# Substitutions in a minibinder against Clostridia riboflavin kinase

Target, riboflavin kinase from Clostridia: MKEQFSFTGRVIEGHHLGHTLGFPTANIVVTPGERVPSFGVYAAWVTLPDGSRHAAVTNLGVRPTVEEAGALWVESYLLDFSGDLYGQELTVTLCHFLRPEQRFPSVEALRQAIAKNADEARALLLGEKETPASEDP

Starting binder: QPLTEEERKALAIFREAAPKYLAETKKNGEEPTKDGFMGFVYNYAVDTGKMKPKELLKQMALLLDEDLFKELMAEAKKQ

Computed backbone of the complex, before any changes:
């Protein structure tokens, strides 16, 4: 598959949950163009206004909400980034599908799932090997 | 309870798309999932002009849960 999908939008919900999850988060809400990929969780690149690019675990989906127009939610958890993303305009480029969206029984379960997906994303995007738990310091 | 026009239109689109989605997943050796189906339905509806993107996304968010997805897949397998 040669299609690569990118979404650009202004962060509406920033890192408020990121501190709890251990990853800075950036949520953008977009009206997609002509085509979309499968919904779910991806390894992705987040490009900031300064041109810098950061690996991320990104969820693509819809939400039953009070928002007026139906919209596509692009929620990114940035790896190895610190800083405030609220109000910034970001471009999220989806690279590798990782899994369908799941519900989790707790914030800790969600955090652990994202941490696992982060390891996968590093391997795929940065060429880093997945780290066996027993070998890392 | 009577369905709104938008709900009827969305459900019809879901039912039209379901057998096509199953055929595509079978061709590709993939298991059907709700998330995959949502993307497929969006593309199908936009490609055919059957519904505006914003309205379709809204109806998918409101109507297309795991239970409906499973029902649609079961119906599509039976014809």
């Amino acid at each position: 598959m040669k299609e690569q999908f990118s979404f650009t939008g202004r962060v509406i919900e920033g890192h408020h949950l990121g501190h709890t999850l251990g990853f800075p988060t950036a949520n953008i809400v977009v009206t997609p163009g002509e085509r979309v990929p499968s919904f779910g969780v991806y390894a992705a690149w987040v490009t900031l206004p300064d041109g810098s690019r950061h690996a991320a675990v990104t969820n693509l989906g819809v939400r039953p909400t009070v928002e007026e127009a139906g919209a596509l939610w692009v929620e990114s958890y940035l790896l190895d980034f610190s800083g405030d993303l609220y109000g910034q305009e970001l471009t999220v480029t989806l690279c590798h599908f990782l899994r369908p969206e799941q519900r989790f029984p707790s914030v800790e379960a969600l955090r652990q799932a994202i941490a696992k997906n982060a390891d996968e994303a590093r391997a795929l995007l940065l060429g880093e090997k997945e780290t066996p738990a027993s070998e890392d310091p | 309870q009577p369905l709104t026009e938008e709900e009827r239109k969305a459900l019809a689109i879901f039912r039209e798309a379901a057998p096509k989605y199953l055929a595509e997943t079978k061709k590709n050796g993939e298991e059907p999932t709700k998330d995959g189906f949502m993307g497929f339905v969006y593309n199908y509806a936009v490609d055919t002009g059957k519904m505006k993107p914003k309205e379709l996304l809204k109806q998918m968010a409101l109507l297309l849960d795991e239970d409906l997805f499973k029902e649609l897949m079961a119906e599509a397998k039976k014809q």

Every structure and binding effect described here is predicted by computation rather than measured.

## Helix 2 and the target's Pro32–Phe39 loop

The first design adds Tyr42Val and Asn43Leu to the starting binder, the initial reference. Tyr42 contacts target Pro32 and Val36, Asn43 contacts target Arg35, and both hydrogen-bond to the target's backbone. If these substitutions are introduced, binding is predicted to weaken greatly. No reliable complex emerges, perhaps because neither aliphatic side chain can supply those bonds.

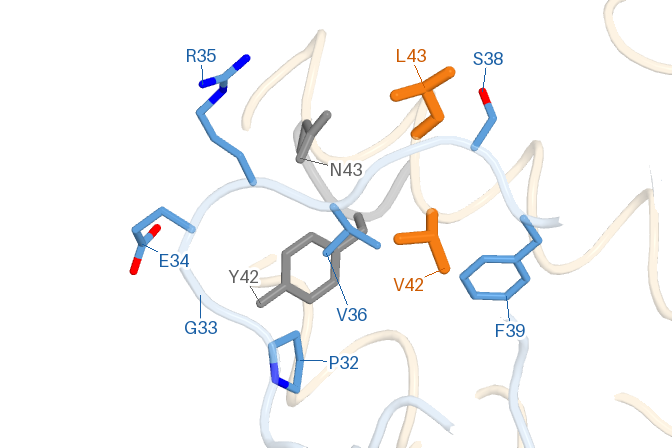
Tyr42Val and Asn43Leu near target Pro32, Arg35 and Val36, with old side chains gray, new ones orange and target residues blue. These views use one predicted model apiece and draw its polar contacts as dashes; only those that persist from model to model count as bonds in the text.

Asp35Val and Gly39Ala come next. Asp35 hydrogen-bonds to the backbone of target Phe39 and Glu101, while Gly39 only grazes target Val36, Pro37 and Phe39. There is reason to expect that the pair makes binding much weaker. Ala39 meets target Phe39, but Val35 makes neither bond, and binder Gly36 loses its bond to target Ser38. Losing these polar anchors probably outweighs the added contact.

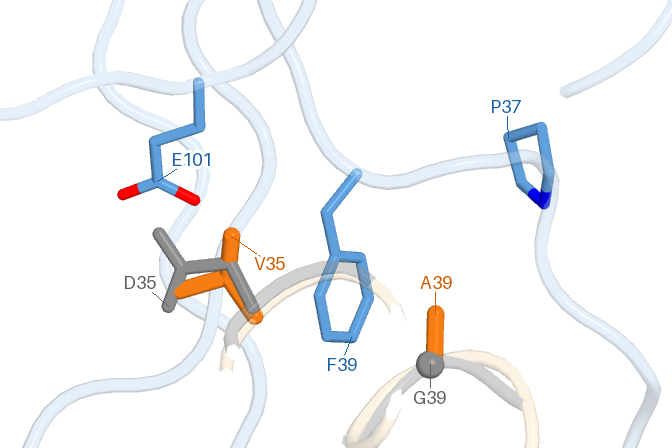
Asp35Val and Gly39Ala near target Pro37, Phe39 and Glu101, with the old binder laid onto the new pose.

Asp35Pro and Tyr42Pro replace two residues that bond to the target's backbone, around Phe39 and Pro32 respectively. Predicted affinity turns out far lower, and the binder cannot be placed with confidence. Proline lacks an amide hydrogen and may also distort the helix.

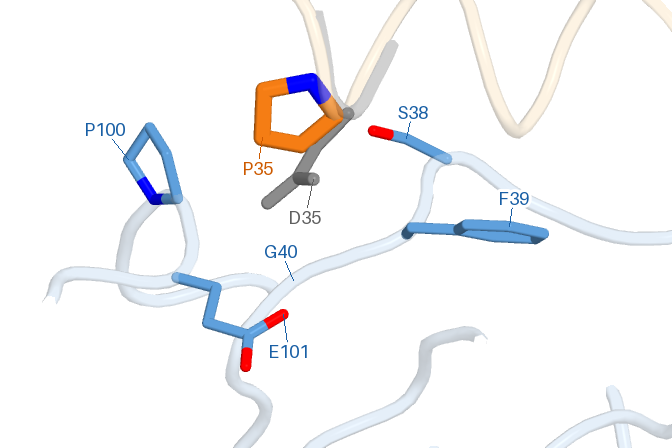
Asp35Pro near target Phe39, Pro100 and Glu101, with the variant laid onto the earlier pose.

Met38Val, Gly39Trp and Lys54His alter two binder residues beside target Phe39 and a helix 3 lysine touching target Thr31. If all three are introduced, modelled binding weakens sharply. The pose is uncertain; crowding by tryptophan is a plausible cause, but it is not tested alone.

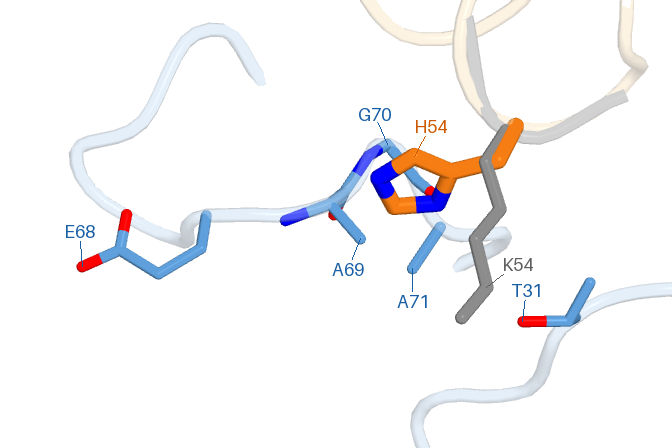
Lys54His near target Thr31 and Gly70, with the variant laid onto the earlier pose.

## Around target Phe39, Glu101 and Glu34

Met38Gln changes a binder residue lying against target Phe39. There is reason to expect that it makes binding stronger, and this design becomes the reference. Gln38 keeps the contact, and binder Asp35 now reaches target Pro100. These small differences do not clearly explain the gain.

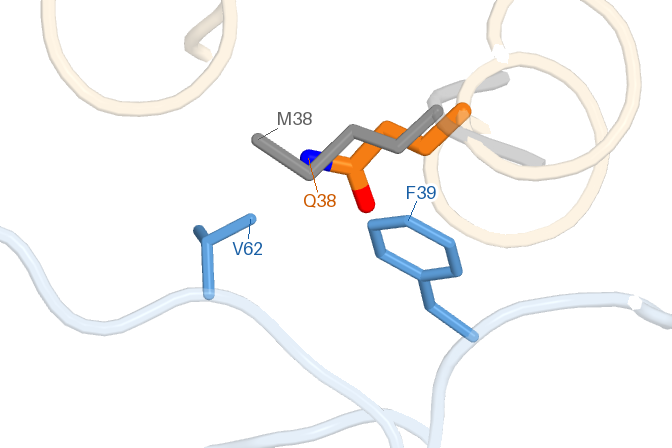
Met38Gln beside target Phe39 and Val62.

Asp35Ser is paired with Val46Leu. Asp35 bonds to target Phe39 backbone to backbone and touches target Pro100, while Val46 only brushes target Gly33 and Glu34. Computed affinity turns out higher, and both substitutions join the reference. Ser35 keeps the aspartate's contacts and bonds to the backbone of target Glu101. Leu46 covers target Gly33 through Arg35, and binder Tyr42 gains a bond to the target's Glu34 backbone. Removing a negative charge near a glutamate and extending a nonpolar side chain could each help.

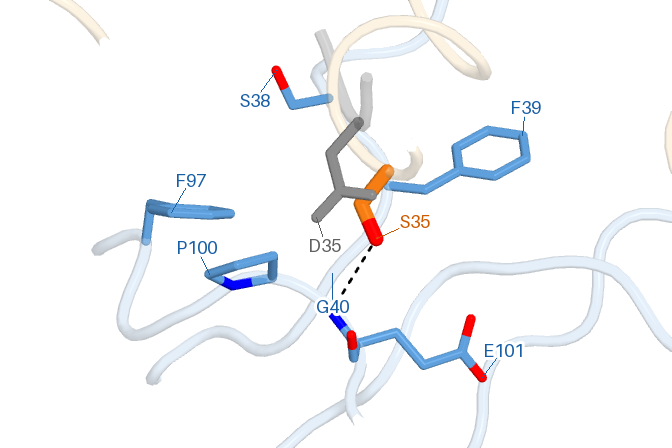
Asp35Ser among target Phe39, Pro100 and Glu101.

Gln38Glu and Leu46His replace the binder's contacts with target Phe39 and with target Gly33 through Arg35. If both are introduced, binding is expected to weaken greatly. Glu38 still touches Phe39 but brings a like charge close to target Glu101. His46 bonds to the backbone of target Glu34 yet covers less of the loop. Repulsion and poorer packing may both contribute.

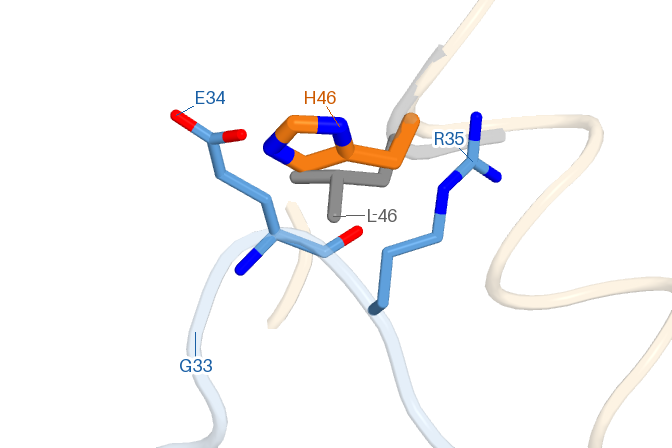
Leu46His beside target Gly33, Glu34 and Arg35.

## The middle of helix 2 and neighboring helix 3

Gly39Ser, Asn43Met and Asp47Glu are combined. Gly39 sits loosely over target Val36 through Phe39, Asn43 bonds to the backbone of target Val36, and Asp47 forms a salt bridge with target Arg35. There is reason to expect that the combination makes binding weaker. Ser39 bonds to the backbone of target Phe39, but binder Ser35 gives up its own bond there. Met43 keeps only nonpolar contact and Glu47 finds no steady partner, so the lost polar interactions are the likely cost.

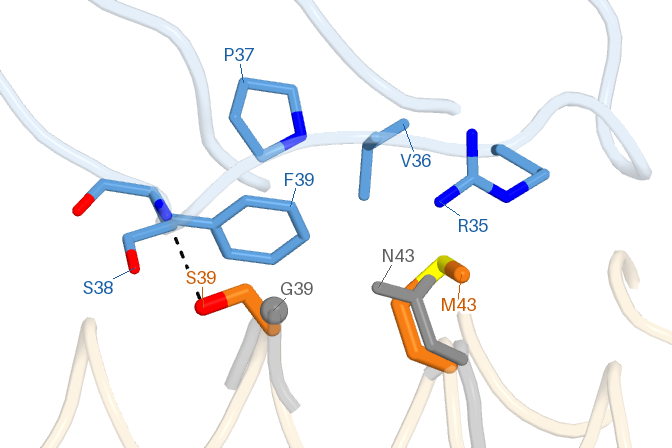
Gly39Ser and Asn43Met along target Arg35 through Phe39.

Gly39Trp returns, now with Lys58Leu. The glycine has little contact with the target, and the lysine touches target Ala69. Predicted affinity turns out much lower. Leu58 keeps that contact, and Trp39 spreads over target Val36 through Phe39, even bonding to the backbone. However, binder Ser35 leaves target Phe39 and binder Thr33 leaves target Pro100, suggesting that the large ring pushes its neighbors away.

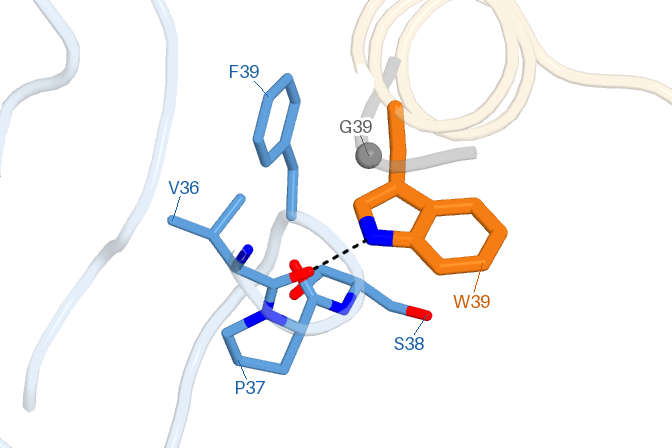
Gly39Trp against target Val36, Pro37, Ser38 and Phe39.

Asn43His and Pro53Gln alter the binder residues resting on target Arg35 and Pro32, respectively. If they are introduced, computed binding weakens greatly. His43 retains the asparagine's bond to the backbone of target Val36, and Gln53 still touches Pro32, so the contacts do not account for the loss.

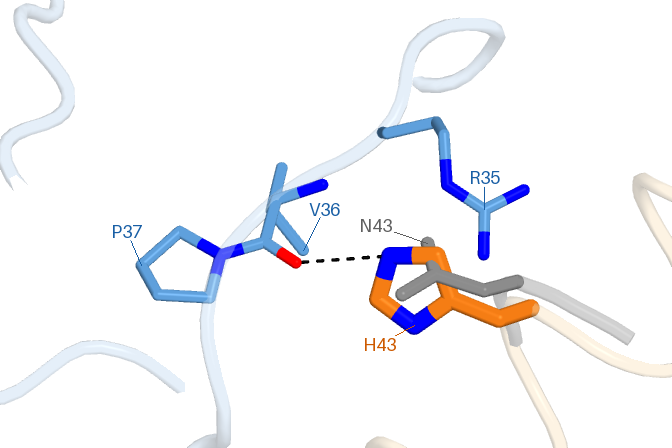
Asn43His beside target Arg35, Val36 and Pro37.

Gly36Tyr, Asn43Gln and Ala61Glu follow. Gly36 skims target Ser38 and Phe39, Asn43 bonds to target Val36, and Ala61 touches target Val62. There is reason to expect that the set makes binding far weaker. No dependable pose is found, possibly because three larger side chains overfill a close-fitting interface.

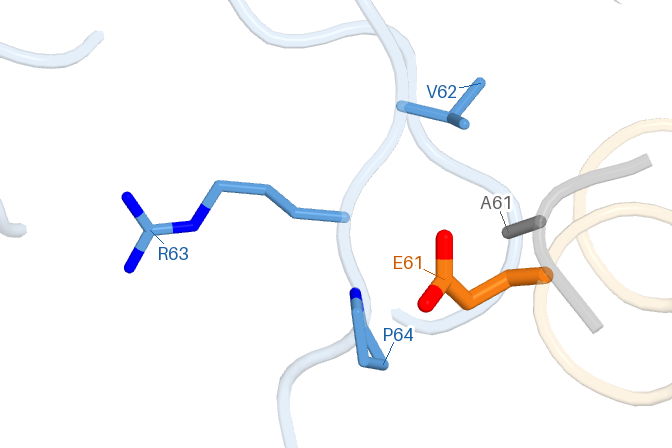
Ala61Glu near target Val62, Arg63 and Pro64.

Gly39Ser is next combined with Thr25Val and Met60Ile. Gly39 and Met60 both lie by target Phe39, whereas Thr25, in helix 1, has no steady target contact. Modelled affinity turns out higher, and all three enter the reference. Ser39 contacts target Ser38 and Phe39 and bonds to the latter's backbone, while binder Ser35 again loses its bond there. Neither Val25 nor Ile60 holds a target contact, but binder Leu57 now reaches Phe39. Serine may suit this narrow space when Asn43 and Asp47 remain, although its share of the gain is not isolated.

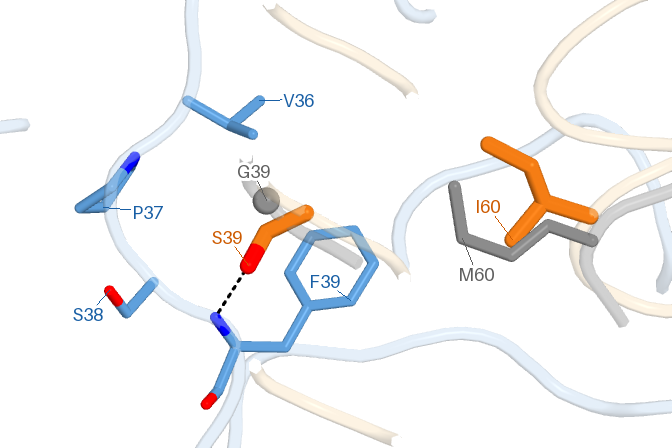
Gly39Ser and Met60Ile near target Ser38 and Phe39.

Thr33Ile and Ser39Val replace a loop residue touching target Pro100 and the serine bonded to target Phe39. If both are introduced, predicted binding weakens markedly. Ile33 keeps its contact, and Val39 touches more of the target but has no hydroxyl to bond with. Binder Ser35 and Tyr42 also lose bonds, to target Glu101 and Glu34 respectively, so the branched valine may disturb the fit.

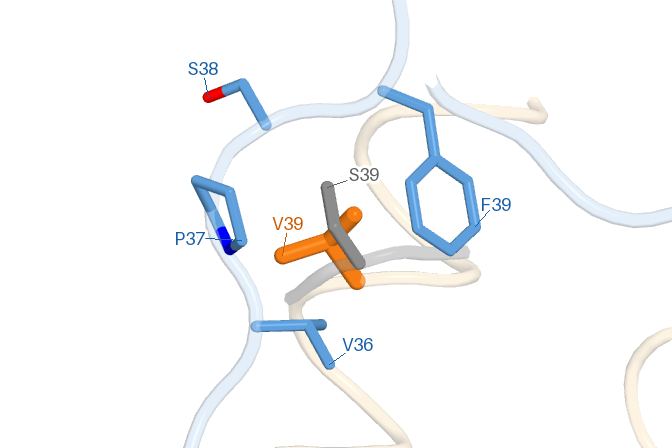
Ser39Val against target Val36 through Phe39.

## Around target Pro32, Arg35 and Val36

Asn43Val, on its own, replaces the residue that contacts target Arg35 and bonds to the backbone of target Val36. There is reason to expect that it makes binding weaker. Val43 hardly reaches Val36, and binder Leu46 and Asp47 both lose Arg35, breaking the salt bridge. The asparagine appears to hold this stretch of loop in place for its neighbors.

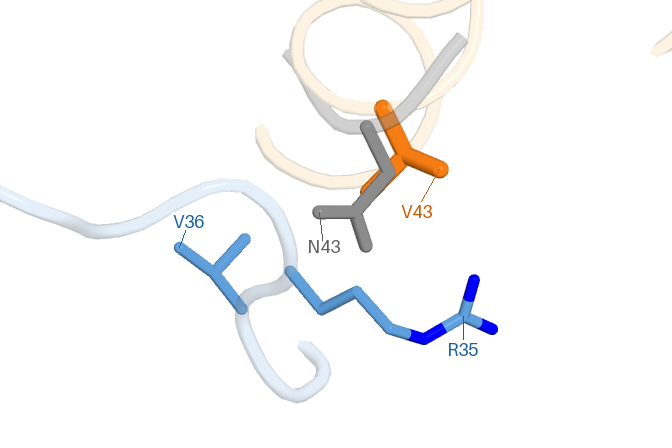
Asn43Val beside target Arg35 and Val36.

Asn43Gln is joined by Leu57Thr and Leu62Ile. Asn43 bonds to target Val36, Leu57 fills a patch including target Phe39, Val62 and Leu72, and Leu62 contacts target Thr65, Val66 and Ala69. Computed affinity turns out far lower. Gln43 preserves the bond, but Thr57 loses those hydrophobic partners and Ile62 only grazes target Pro64. Reduced helix 3 packing is a likely cause.

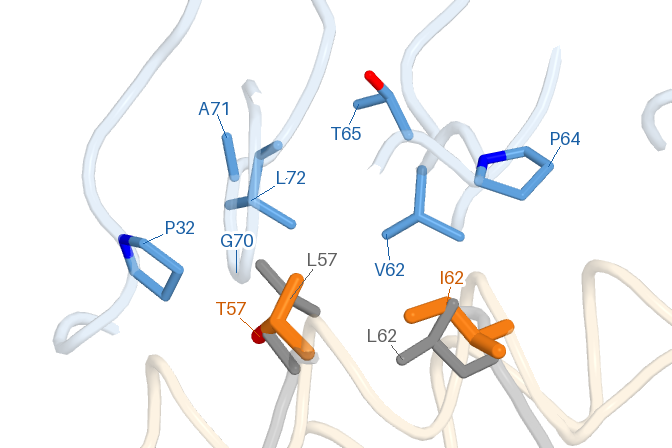
Leu57Thr and Leu62Ile near target Val62, Pro64, Thr65 and Leu72.

Tyr42Arg alone replaces the ring that lies on target Pro32 and Val36 and whose residue bonds to the backbone of target Gly33 and Glu34. If it is introduced, binding is predicted to weaken greatly. Arg42 keeps Val36 and the Glu34 bond but loses Pro32 and the Gly33 bond. A flexible, charged chain apparently cannot stand in for the flat ring.

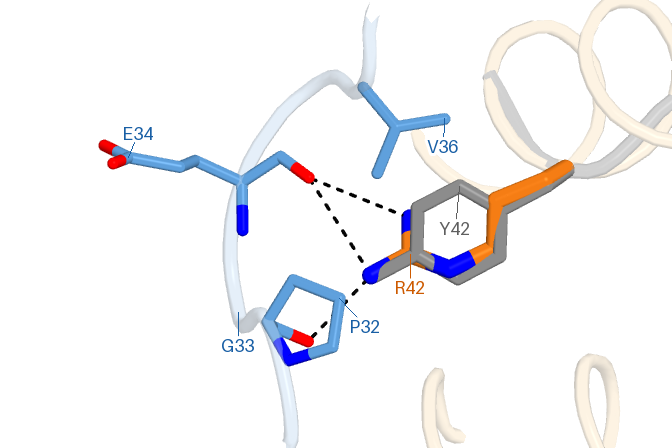
Tyr42Arg among target Pro32, Gly33, Glu34 and Val36.

Ser35Phe and Tyr42Asp replace the binder residues bonded to the backbone at target Glu101 and at target Gly33 and Glu34. There is reason to expect that they make binding much weaker. The complex is not reliably modelled. Phenylalanine may be too bulky for its site, while aspartate removes the ring and adds negative charge near Glu34.

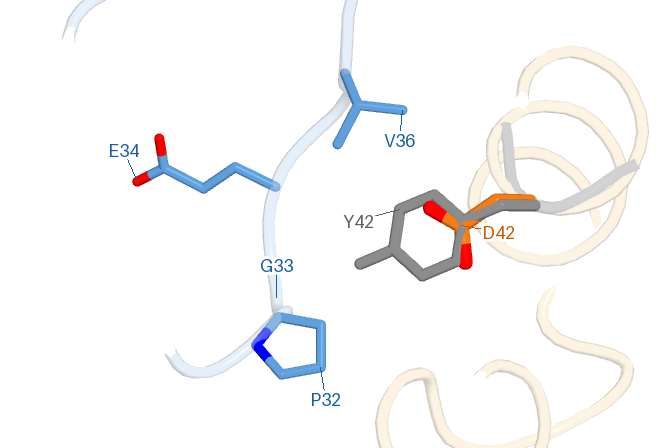
Tyr42Asp near target Pro32, Glu34 and Val36, with the variant laid onto the earlier pose.

## The interface as a whole

The best design carries Thr25Val, Asp35Ser, Met38Gln, Gly39Ser, Val46Leu and Met60Ile. It is predicted to bind far better than the starting binder, with a confidently modelled interface.

Final binder: QPLTEEERKALAIFREAAPKYLAEVKKNGEEPTKSGFQSFVYNYALDTGKMKPKELLKQIALLLDEDLFKELMAEAKKQ

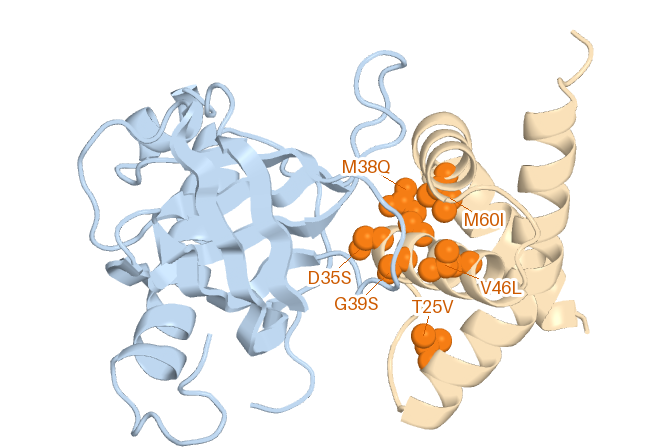
The final complex, with the target pale blue, the binder pale orange and side chains that differ from the start as orange spheres.

The predictions favor a helix 2 that hydrogen-bonds to the target's exposed loop backbone. Tyr42, offering a ring and a hydroxyl, and Asn43, a short amide, have the clearest support, since a single substitution at either weakens predicted binding. Small polar serines suit binder positions 35 and 39, and neutral glutamine suits position 38. Leu46 supplies nonpolar cover for target Gly33 through Arg35, and Asp47 pairs with that arginine. On helix 3, the favored design keeps Leu57, Ala61 and Leu62 against the target surface around Val62 and Ala69.

The predictions disfavor bulky or branched residues at binder positions 35, 36 and 39, negative charge near target Glu101, proline within helix 2, and replacing the helix 3 leucines with β-branched residues, although this evidence comes from combined substitutions. Added contact is a poor guide by itself when it costs neighboring residues their hydrogen bonds.